# Designing a nanobody against Csm2

The target was the CRISPR system Cms protein Csm2 from Mycobacterium tuberculosis.

Target sequence: MSVIQDDYVKQAEVIRGLPKKKNGFELTTTQLRVLLSLTAQLFDEAQQSANPTLPRQLKEKVQYLRVRFVYQSGREDAVKTFVRNAKLLEALEGIGDSRDGLLRFCRYMEALAAYKKYLDPKDK

Starting nanobody, numbered sequentially rather than by an antibody scheme: EVQLVESGGGLVQPGRSLTLSCAASGFTFSNFVMGWYRQAPGKQRELVAAILSSVTLYADSVKGRFTISRDNAKNSIYLQMNSLRPEDTALYYCAAWSLKTLDRYWGQGTQVTVSS

In silico complex, binder last:
Amino acid sequence: MSVIQDDYVKQAEVIRGLPKKKNGFELTTTQLRVLLSLTAQLFDEAQQSANPTLPRQLKEKVQYLRVRFVYQSGREDAVKTFVRNAKLLEALEGIGDSRDGLLRFCRYMEALAAYKKYLDPKDK
Amino acid sequence: EVQLVESGGGLVQPGRSLTLSCAASGFTFSNFVMGWYRQAPGKQRELVAAILSSVTLYADSVKGRFTISRDNAKNSIYLQMNSLRPEDTALYYCAAWSLKTLDRYWGQGTQVTVSS
Repeated sequence: MSVIQDDYVKQAEVIRGLPKKKNGFELTTTQLRVLLSLTAQLFDEAQQSANPTLPRQLKEKVQYLRVRFVYQSGREDAVKTFVRNAKLLEALEGIGDSRDGLLRFCRYMEALAAYKKYLDPKDK
Repeated sequence: EVQLVESGGGLVQPGRSLTLSCAASGFTFSNFVMGWYRQAPGKQRELVAAILSSVTLYADSVKGRFTISRDNAKNSIYLQMNSLRPEDTALYYCAAWSLKTLDRYWGQGTQVTVSS
């Protein structure tokens, strides 16, 4: 049977399990926004594509996203933990050439950002 | 075990060019983001360039002057540094980042000194 990709309990637990400081999470909204802005650009392009198989330019942008996530993880321990806990590199690899896979990844990122904002609403 | 060995550093005059090499062993090249970092005296180590497959990322201070490349058959990456400036003076490190663990591995560094 299919593997469940939109598991909201798992998404909430990813955020709840992130390292905390006295007034919220060590991961900041600014740090998360860097990653989110990269995925949002890709989401728009994937929605406009008619092809269920990603064109070469979009596949290259997915690879660029992997480099950017690794780079941000090396700069900030809170980002590294988030990328690991959310299994973002595994999810990016699992996209392959799938347009729908890329769209699901982008929706997953949006859901994680929404849960972070919900659980840490005053963080900037 | 992961091993990274840099070479090609030296003393050069401003405006000249230099090519750094990094020979890598002990891992599957495709599972790593490869790159170059540099550390000037009294400063933090900073990213210069990174490469995964054909995709590259550069620090703004080196765009248009430096080019990272890779040769999978030789398990090596290179940094072509053109139009060198005194502020490029630093110890340059080859780096490898595992896409699976996010662990980073460093070489020993090779010194680049740009001076009149």

All structures and outcomes below were predicted by computation, and none was checked in an experiment.

## CDR2 and its neighbouring loops

Round 1 introduced V55A in the binder's CDR2, where valine lay against target Q63 and Y64. With V55A in place, the binder was predicted to slightly outperform the starting design, and it became the baseline. Alanine reached the same residues, suggesting that the extra methyl groups were unnecessary.

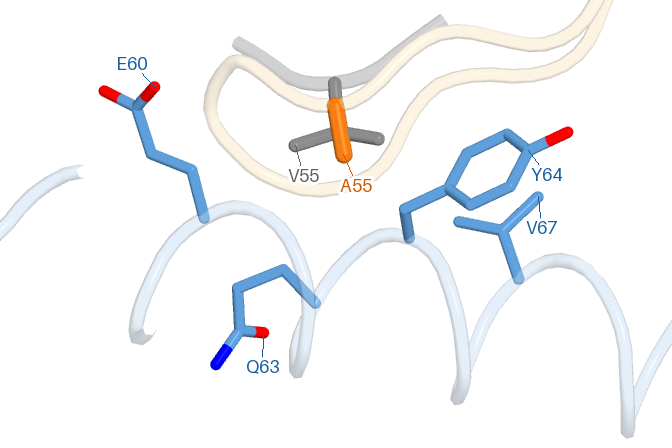
V55A beside target E60, Q63, Y64 and V67, with the old side chain gray, the new one orange and the target's residues blue. In every panel, a dashed line is a polar contact in that particular model; the text follows the consensus of the predictions, so the two can differ.

Round 2 tried L52S/T101Y. Binder L52 rested on target R66 and V67, while T101 made a backbone hydrogen bond to target R84. The variant was expected to bind far worse and was dropped. Its placement on the target was uncertain, so contacts could not explain the result, though serine may have removed useful nonpolar surface.

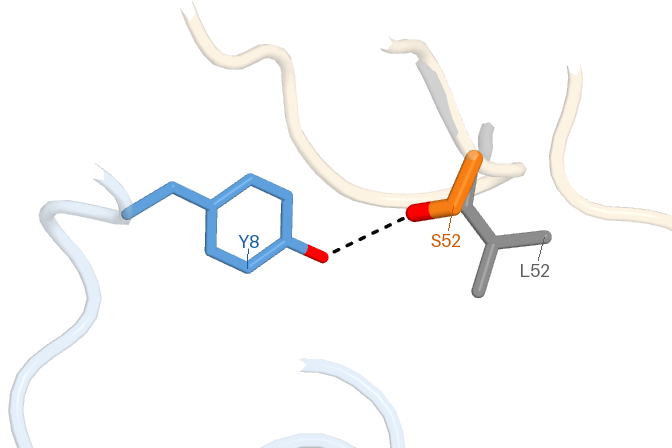
L52S near target Y8, with the old binder laid onto the new pose.

Round 3 tested V33I/L99Y, where binder V33 touched target V67 and V70, and L99 met target R66. The computed verdict was strongly detrimental, and the baseline stayed. No reliable binding arrangement emerged. Either larger side chain might have crowded the interface.

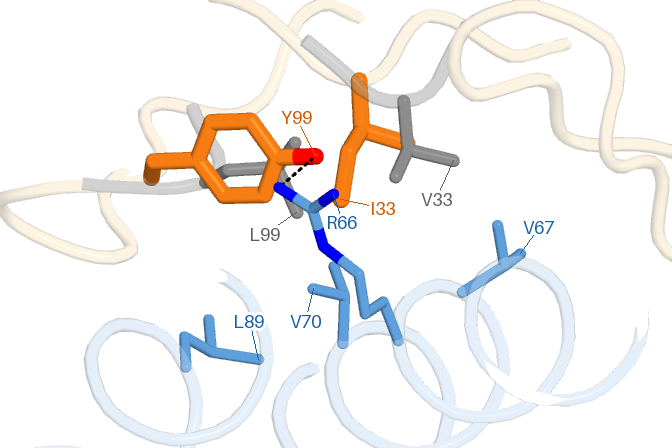
V33I/L99Y with target R66, V67, V70 and L89.

Round 4 made S53G at a serine with no consistent target contact. Predicted affinity stood about level with the baseline, so serine stayed. Glycine found no partner either, although binder W97 gained contact with target Y71. The serine hydroxyl apparently contributed little.

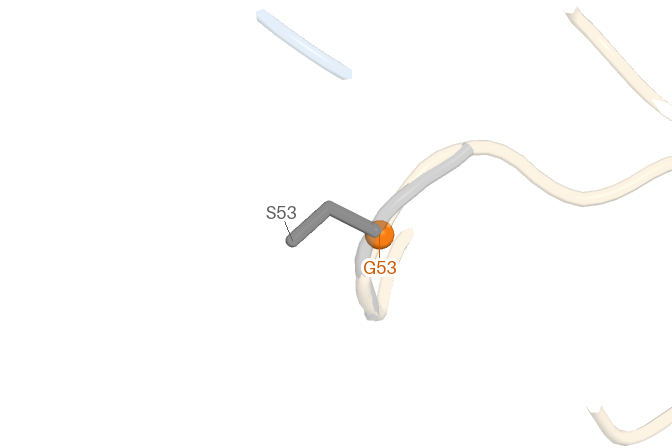
S53G, with no target residue close enough to draw.

Round 5 combined A50L/S53D. Binder A50 only grazed target V67, and S53 was unengaged. The pair enhanced predicted affinity and joined V55A in the baseline. L50 lay against target V67 and Y71, while D53 hydrogen-bonded to target Q63. Leucine plausibly filled a hydrophobic gap and aspartate supplied an acceptor for the glutamine amide, but their contributions were not separated.

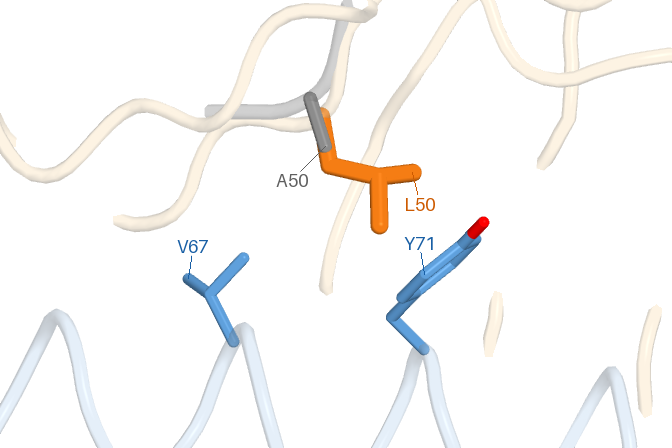
A50L with target V67 and Y71.

Round 6 applied L50A/D53T to those same contacts with target V67, Y71 and Q63. The binder was predicted to underperform the baseline by a wide margin, so L50 and D53 remained. A50 scarcely reached V67 and T53 scarcely reached Q63. Losing both the nonpolar contact and the hydrogen bond probably outweighed a new contact between binder V33 and target V67.

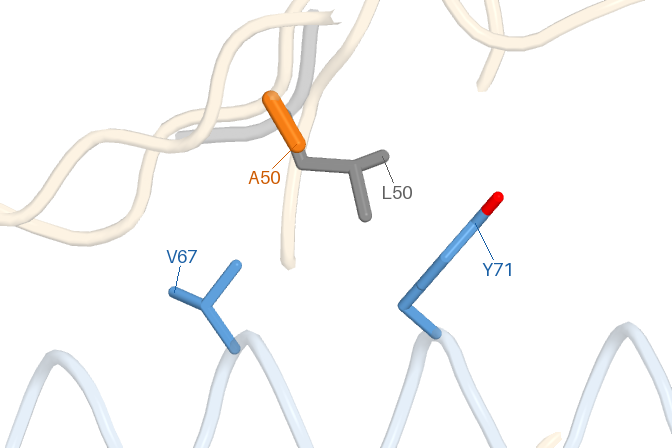
L50A with target V67 and Y71.

## The Y64–Y71 surface and the CDR3 contacts

Round 7 tested N31L/L57F. Binder N31 had no regular partner, whereas L57 spanned target Y64, V67, R68 and Y71. The variant was expected to bind about equally well and was not kept. L31 remained unengaged, and F57 held all of leucine's partners except V67, which binder V33 picked up. An aromatic ring seemed an acceptable alternative beside the target's tyrosines.

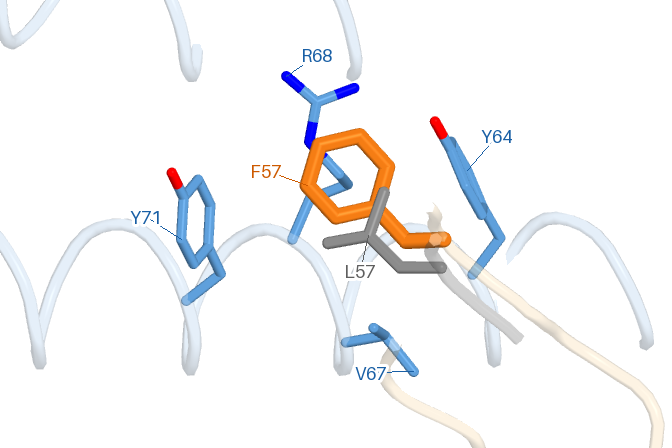
L57F with target Y64, V67, R68 and Y71.

Round 8 introduced T56M/L102D. Binder T56 brushed target Y64, while L102 nestled among target V70, S73, K80, V83 and L89. The pair was computed to be highly detrimental and was discarded. The binder could not be placed reliably. Putting a carboxylate into a largely nonpolar site was a likely cause, though T56M could have contributed.

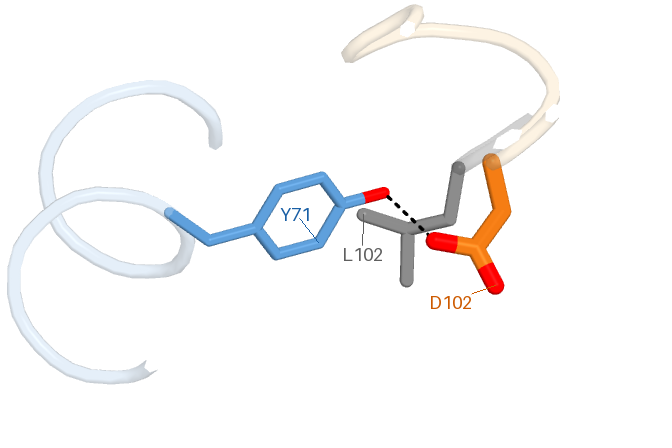
L102D near target Y71, with the old binder laid onto the new pose.

Round 9 made V33W/L57W, replacing binder residues that touched target V70 and the Y64–Y71 surface, respectively. Predicted affinity stood far below the baseline, and neither mutation was kept. With no dependable bound structure, the cause remained open, but one or both tryptophans may have been too bulky.

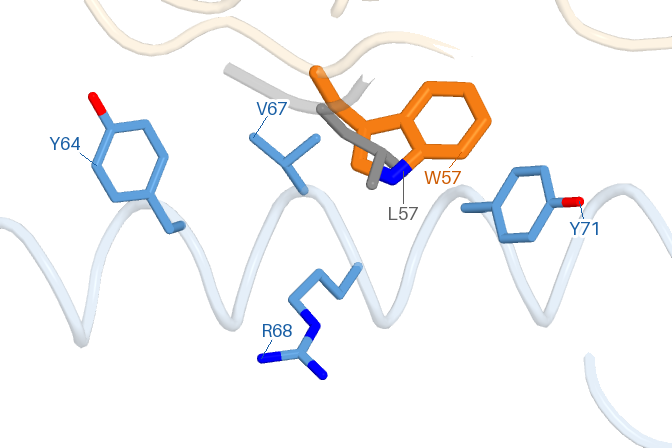
L57W with target Y64, V67, R68 and Y71.

Round 10 tried S54H/R104L, where binder S54 and R104 only skimmed target E60 and G74, respectively. The mutations were roughly neutral for predicted affinity and were not adopted. Neither new residue held a contact, and binder L57 and L102 lost touch with target V67 and V70, respectively. Both mutated positions appeared peripheral.

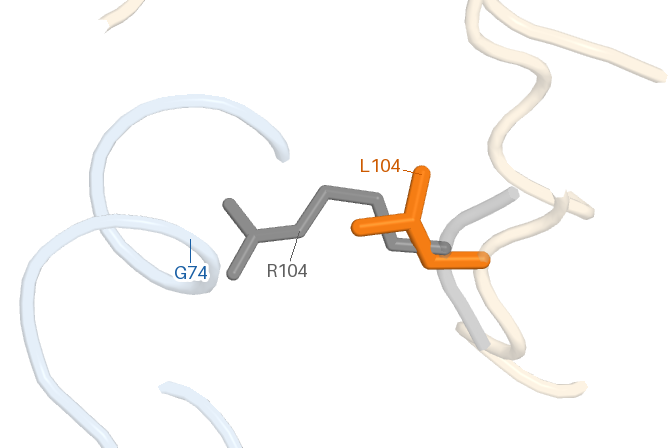
R104L with target G74.

Round 11 tested L57Y alone, at the leucine covering target Y64, V67, R68 and Y71. With it in place, the binder was predicted to roughly match the baseline, which was retained. Like phenylalanine, tyrosine kept Y64, R68 and Y71 and left V67 to binder V33. The site seemed to accommodate a single ring without clearly rewarding it.

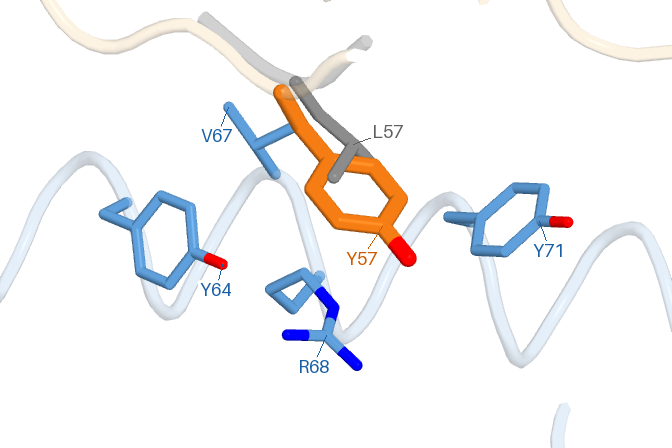
L57Y with target Y64, V67, R68 and Y71.

## The edges of the CDR2 and CDR3 footprint

Round 12 paired D53E/R104N. Binder D53 hydrogen-bonded to target Q63, and R104 grazed target G74. Binding was expected to be much the same, and the pair was left out. E53 touched Q63 without the hydrogen bond, N104 brushed target K80, and binder L102 gained a backbone hydrogen bond to K80. The bond to Q63 was perhaps dispensable, or its loss was offset.

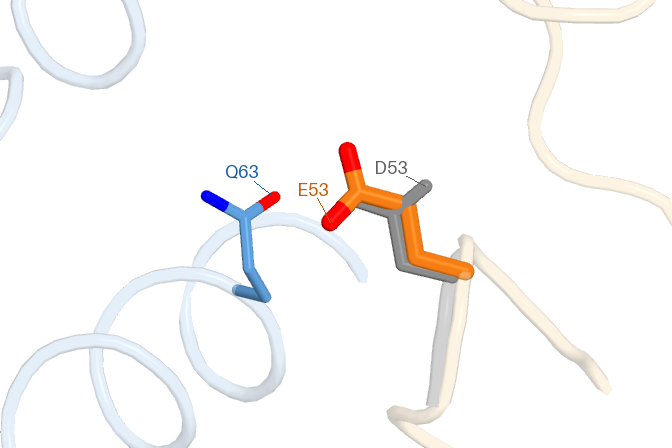
D53E with target Q63.

Round 13 made I51V at a binder residue lacking any lasting target contact. The computed effect was inconsequential, and isoleucine stayed. Binder W97 gained contact with target S73, but V51 remained out of the interface, which probably explained the tolerance.

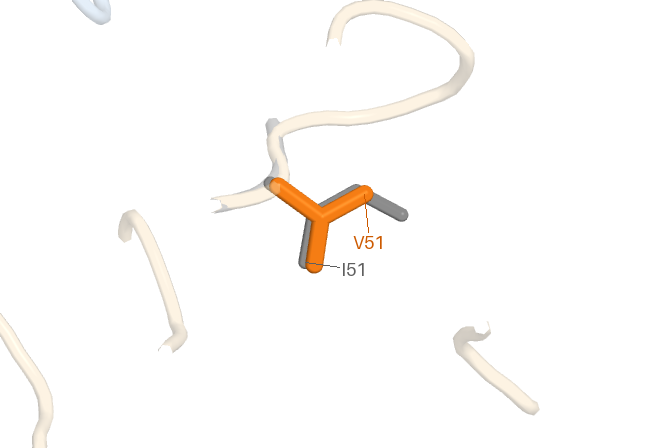
I51V, with no target residue close enough to draw.

Round 14 tried I51M/L99Y, with binder I51 unengaged and L99 against target L89. Predicted affinity stood below the baseline, and the pair was rejected. M51 found no partner. Y99 touched target R66, V70, L89 and E93, hydrogen-bonding to R66 and the L89 backbone. Meanwhile, binder D53 traded its bond to target Q63 for a salt bridge with R66, and binder L52 and L57 lost target V67 and Y64, respectively. The tyrosine may have won its contacts at CDR2's expense, although an effect of M51 could not be excluded.

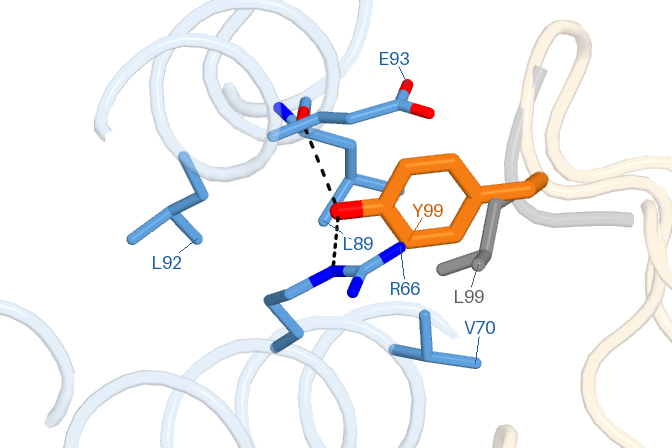
L99Y with target R66, V70, L89, L92 and E93.

## The helical face from Q63 to G74

Round 15 combined T56A/L57F. Binder T56 lightly touched target Y64, and L57 covered target Y64, V67, R68 and Y71. The pair slightly enhanced predicted affinity and entered the baseline. A56 still only brushed Y64, F57 met Y64, R68 and Y71, and binder W97 gained target S73. Since L57F had been neutral alongside N31L, a smaller neighbour may have helped the ring settle, but the contacts did not establish this.

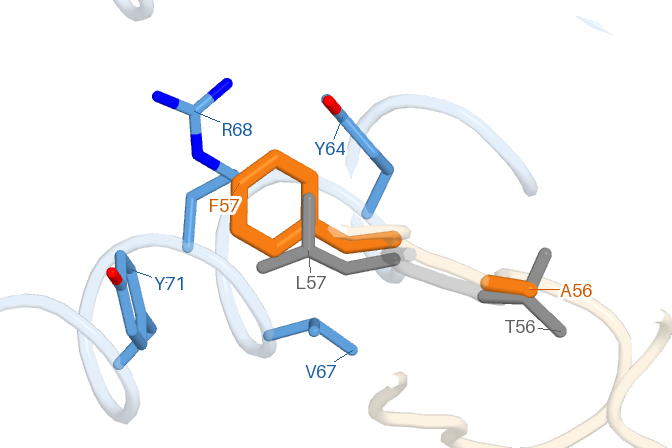
T56A/L57F with target Y64, V67, R68 and Y71.

Round 16 tested W97S/R104L. Binder W97 lay across target V70, S73 and G74, while R104 skimmed G74. The variant was predicted to perform about as well as the baseline and was not carried forward. S97 hardly reached V70, L104 had no partner, and binder L99 gained target R66. Despite its broad contact, the tryptophan seemed replaceable.

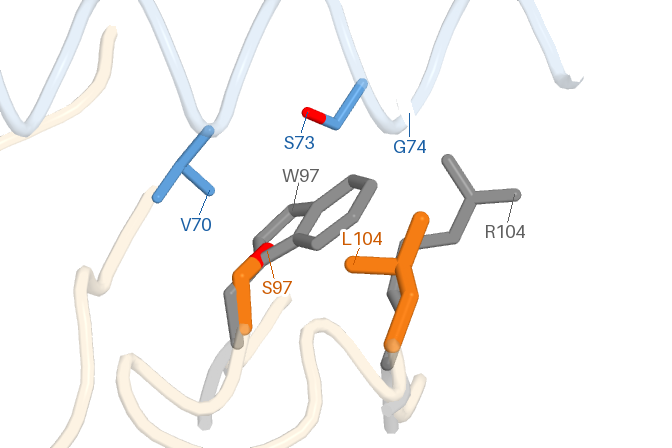
W97S/R104L with target V70, S73 and G74.

Round 17 introduced L50A/A55V, where binder L50 touched target V67 and Y71, and A55 touched target Q63 and Y64. The variant was expected to bind far worse, so the baseline held. V55 kept the same partners, but A50 only grazed V67. Binder L52 also lost target R66, and W97 lost target S73 and G74. Opening a gap at position 50 while adding bulk at 55 may have changed how the binder sat.

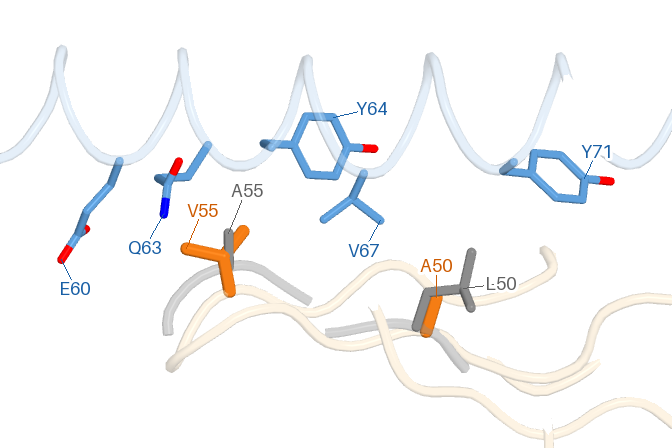
L50A/A55V with target E60, Q63, Y64, V67 and Y71.

Round 18 made F57E/L99Q. Binder F57 rested on target Y64, R68 and Y71, and L99 on target L89. The computed verdict was detrimental, and both mutations were dropped. E57 hydrogen-bonded to Y64 and still touched Y71, while Q99 bonded to target R66. The binder's framework gained contacts with target G74, but L50 lost target V67, and D53 and A55 lost target Q63. The new polar bonds apparently did not make up for the contacts given up.

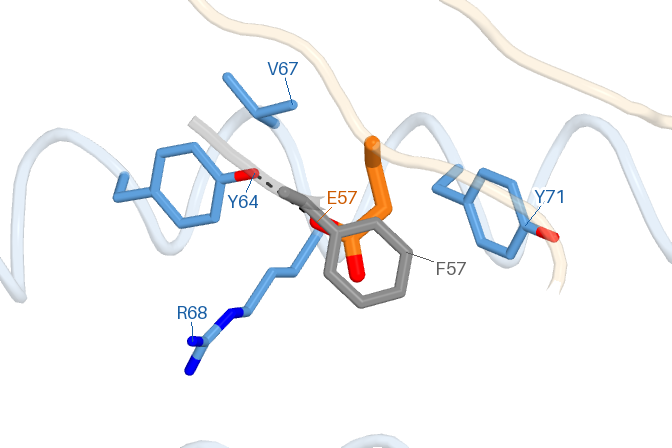
F57E with target Y64, V67, R68 and Y71.

Round 19 tried L50A/F57L. Binder L50 met target V67 and Y71, and F57 met target Y64, R68 and Y71. Predicted affinity stood below the baseline, which was kept. L57 added V67 and binder K100 formed a salt bridge with target E93, but A50 scarcely reached V67 and binder W97 lost target S73 and G74. Every variant containing L50A had fared worse, pointing to the leucine's importance, though that mutation was never tested alone.

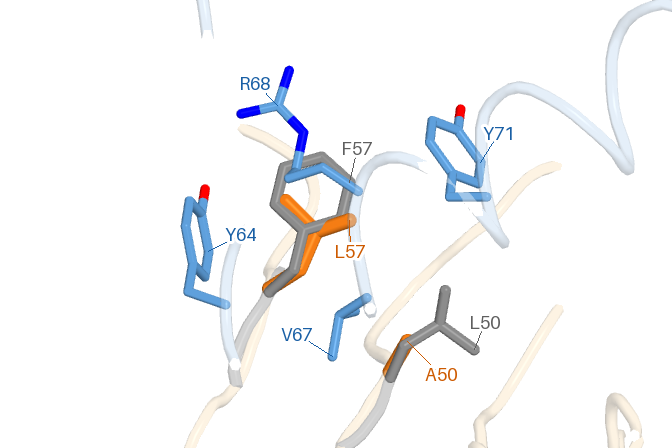
L50A/F57L with target Y64, V67, R68 and Y71.

## The whole interface

The best design came from round 15 and carried A50L/S53D/V55A/T56A/L57F. It was predicted to bind far better than the starting nanobody, with a confidently modelled interface.

Final sequence: EVQLVESGGGLVQPGRSLTLSCAASGFTFSNFVMGWYRQAPGKQRELVALILDSAAFYADSVKGRFTISRDNAKNSIYLQMNSLRPEDTALYYCAAWSLKTLDRYWGQGTQVTVSS

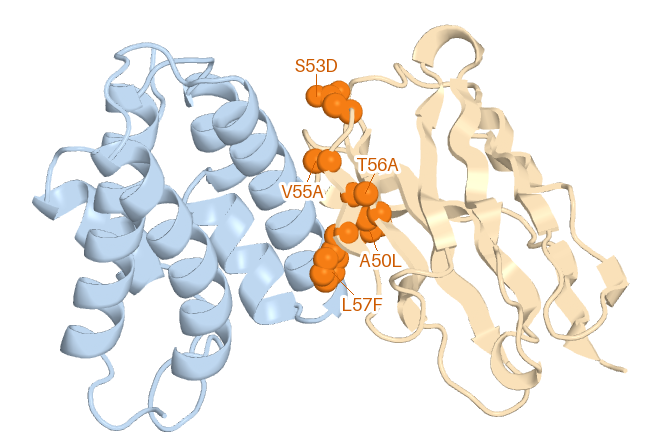
The final complex, with the target pale blue, the binder pale orange and the side chains that differ from the start as orange spheres.

The predictions favored nonpolar coverage of the target's helical face around Y64, V67, V70 and Y71, supplied by binder V33, L47, L50, L52 and F57. Leucine appeared preferable to alanine at binder position 50, while 57 accepted leucine, phenylalanine or tyrosine. Alanine was slightly preferred at 55, and the best design also had alanine at 56 and an acidic residue at 53 facing target Q63. In CDR3, it kept L102 in the site around target V83 and L89, with L99 nearby, while the T101 backbone and the D103 carboxylate engaged target R84. Binder positions 31, 54, 97 and 104 tolerated the replacements tried.

The predictions disfavored variants that shrank binder L50, put the tested polar or charged residues at 52 or 102, enlarged V33, placed tryptophan or glutamate at 57, or placed tyrosine or glutamine at 99. Those warnings all came from paired mutations, so individual blame remained an inference. Overall, the predictions favored well-fitted hydrophobic side chains over added bulk or hydrogen bonds gained at their expense.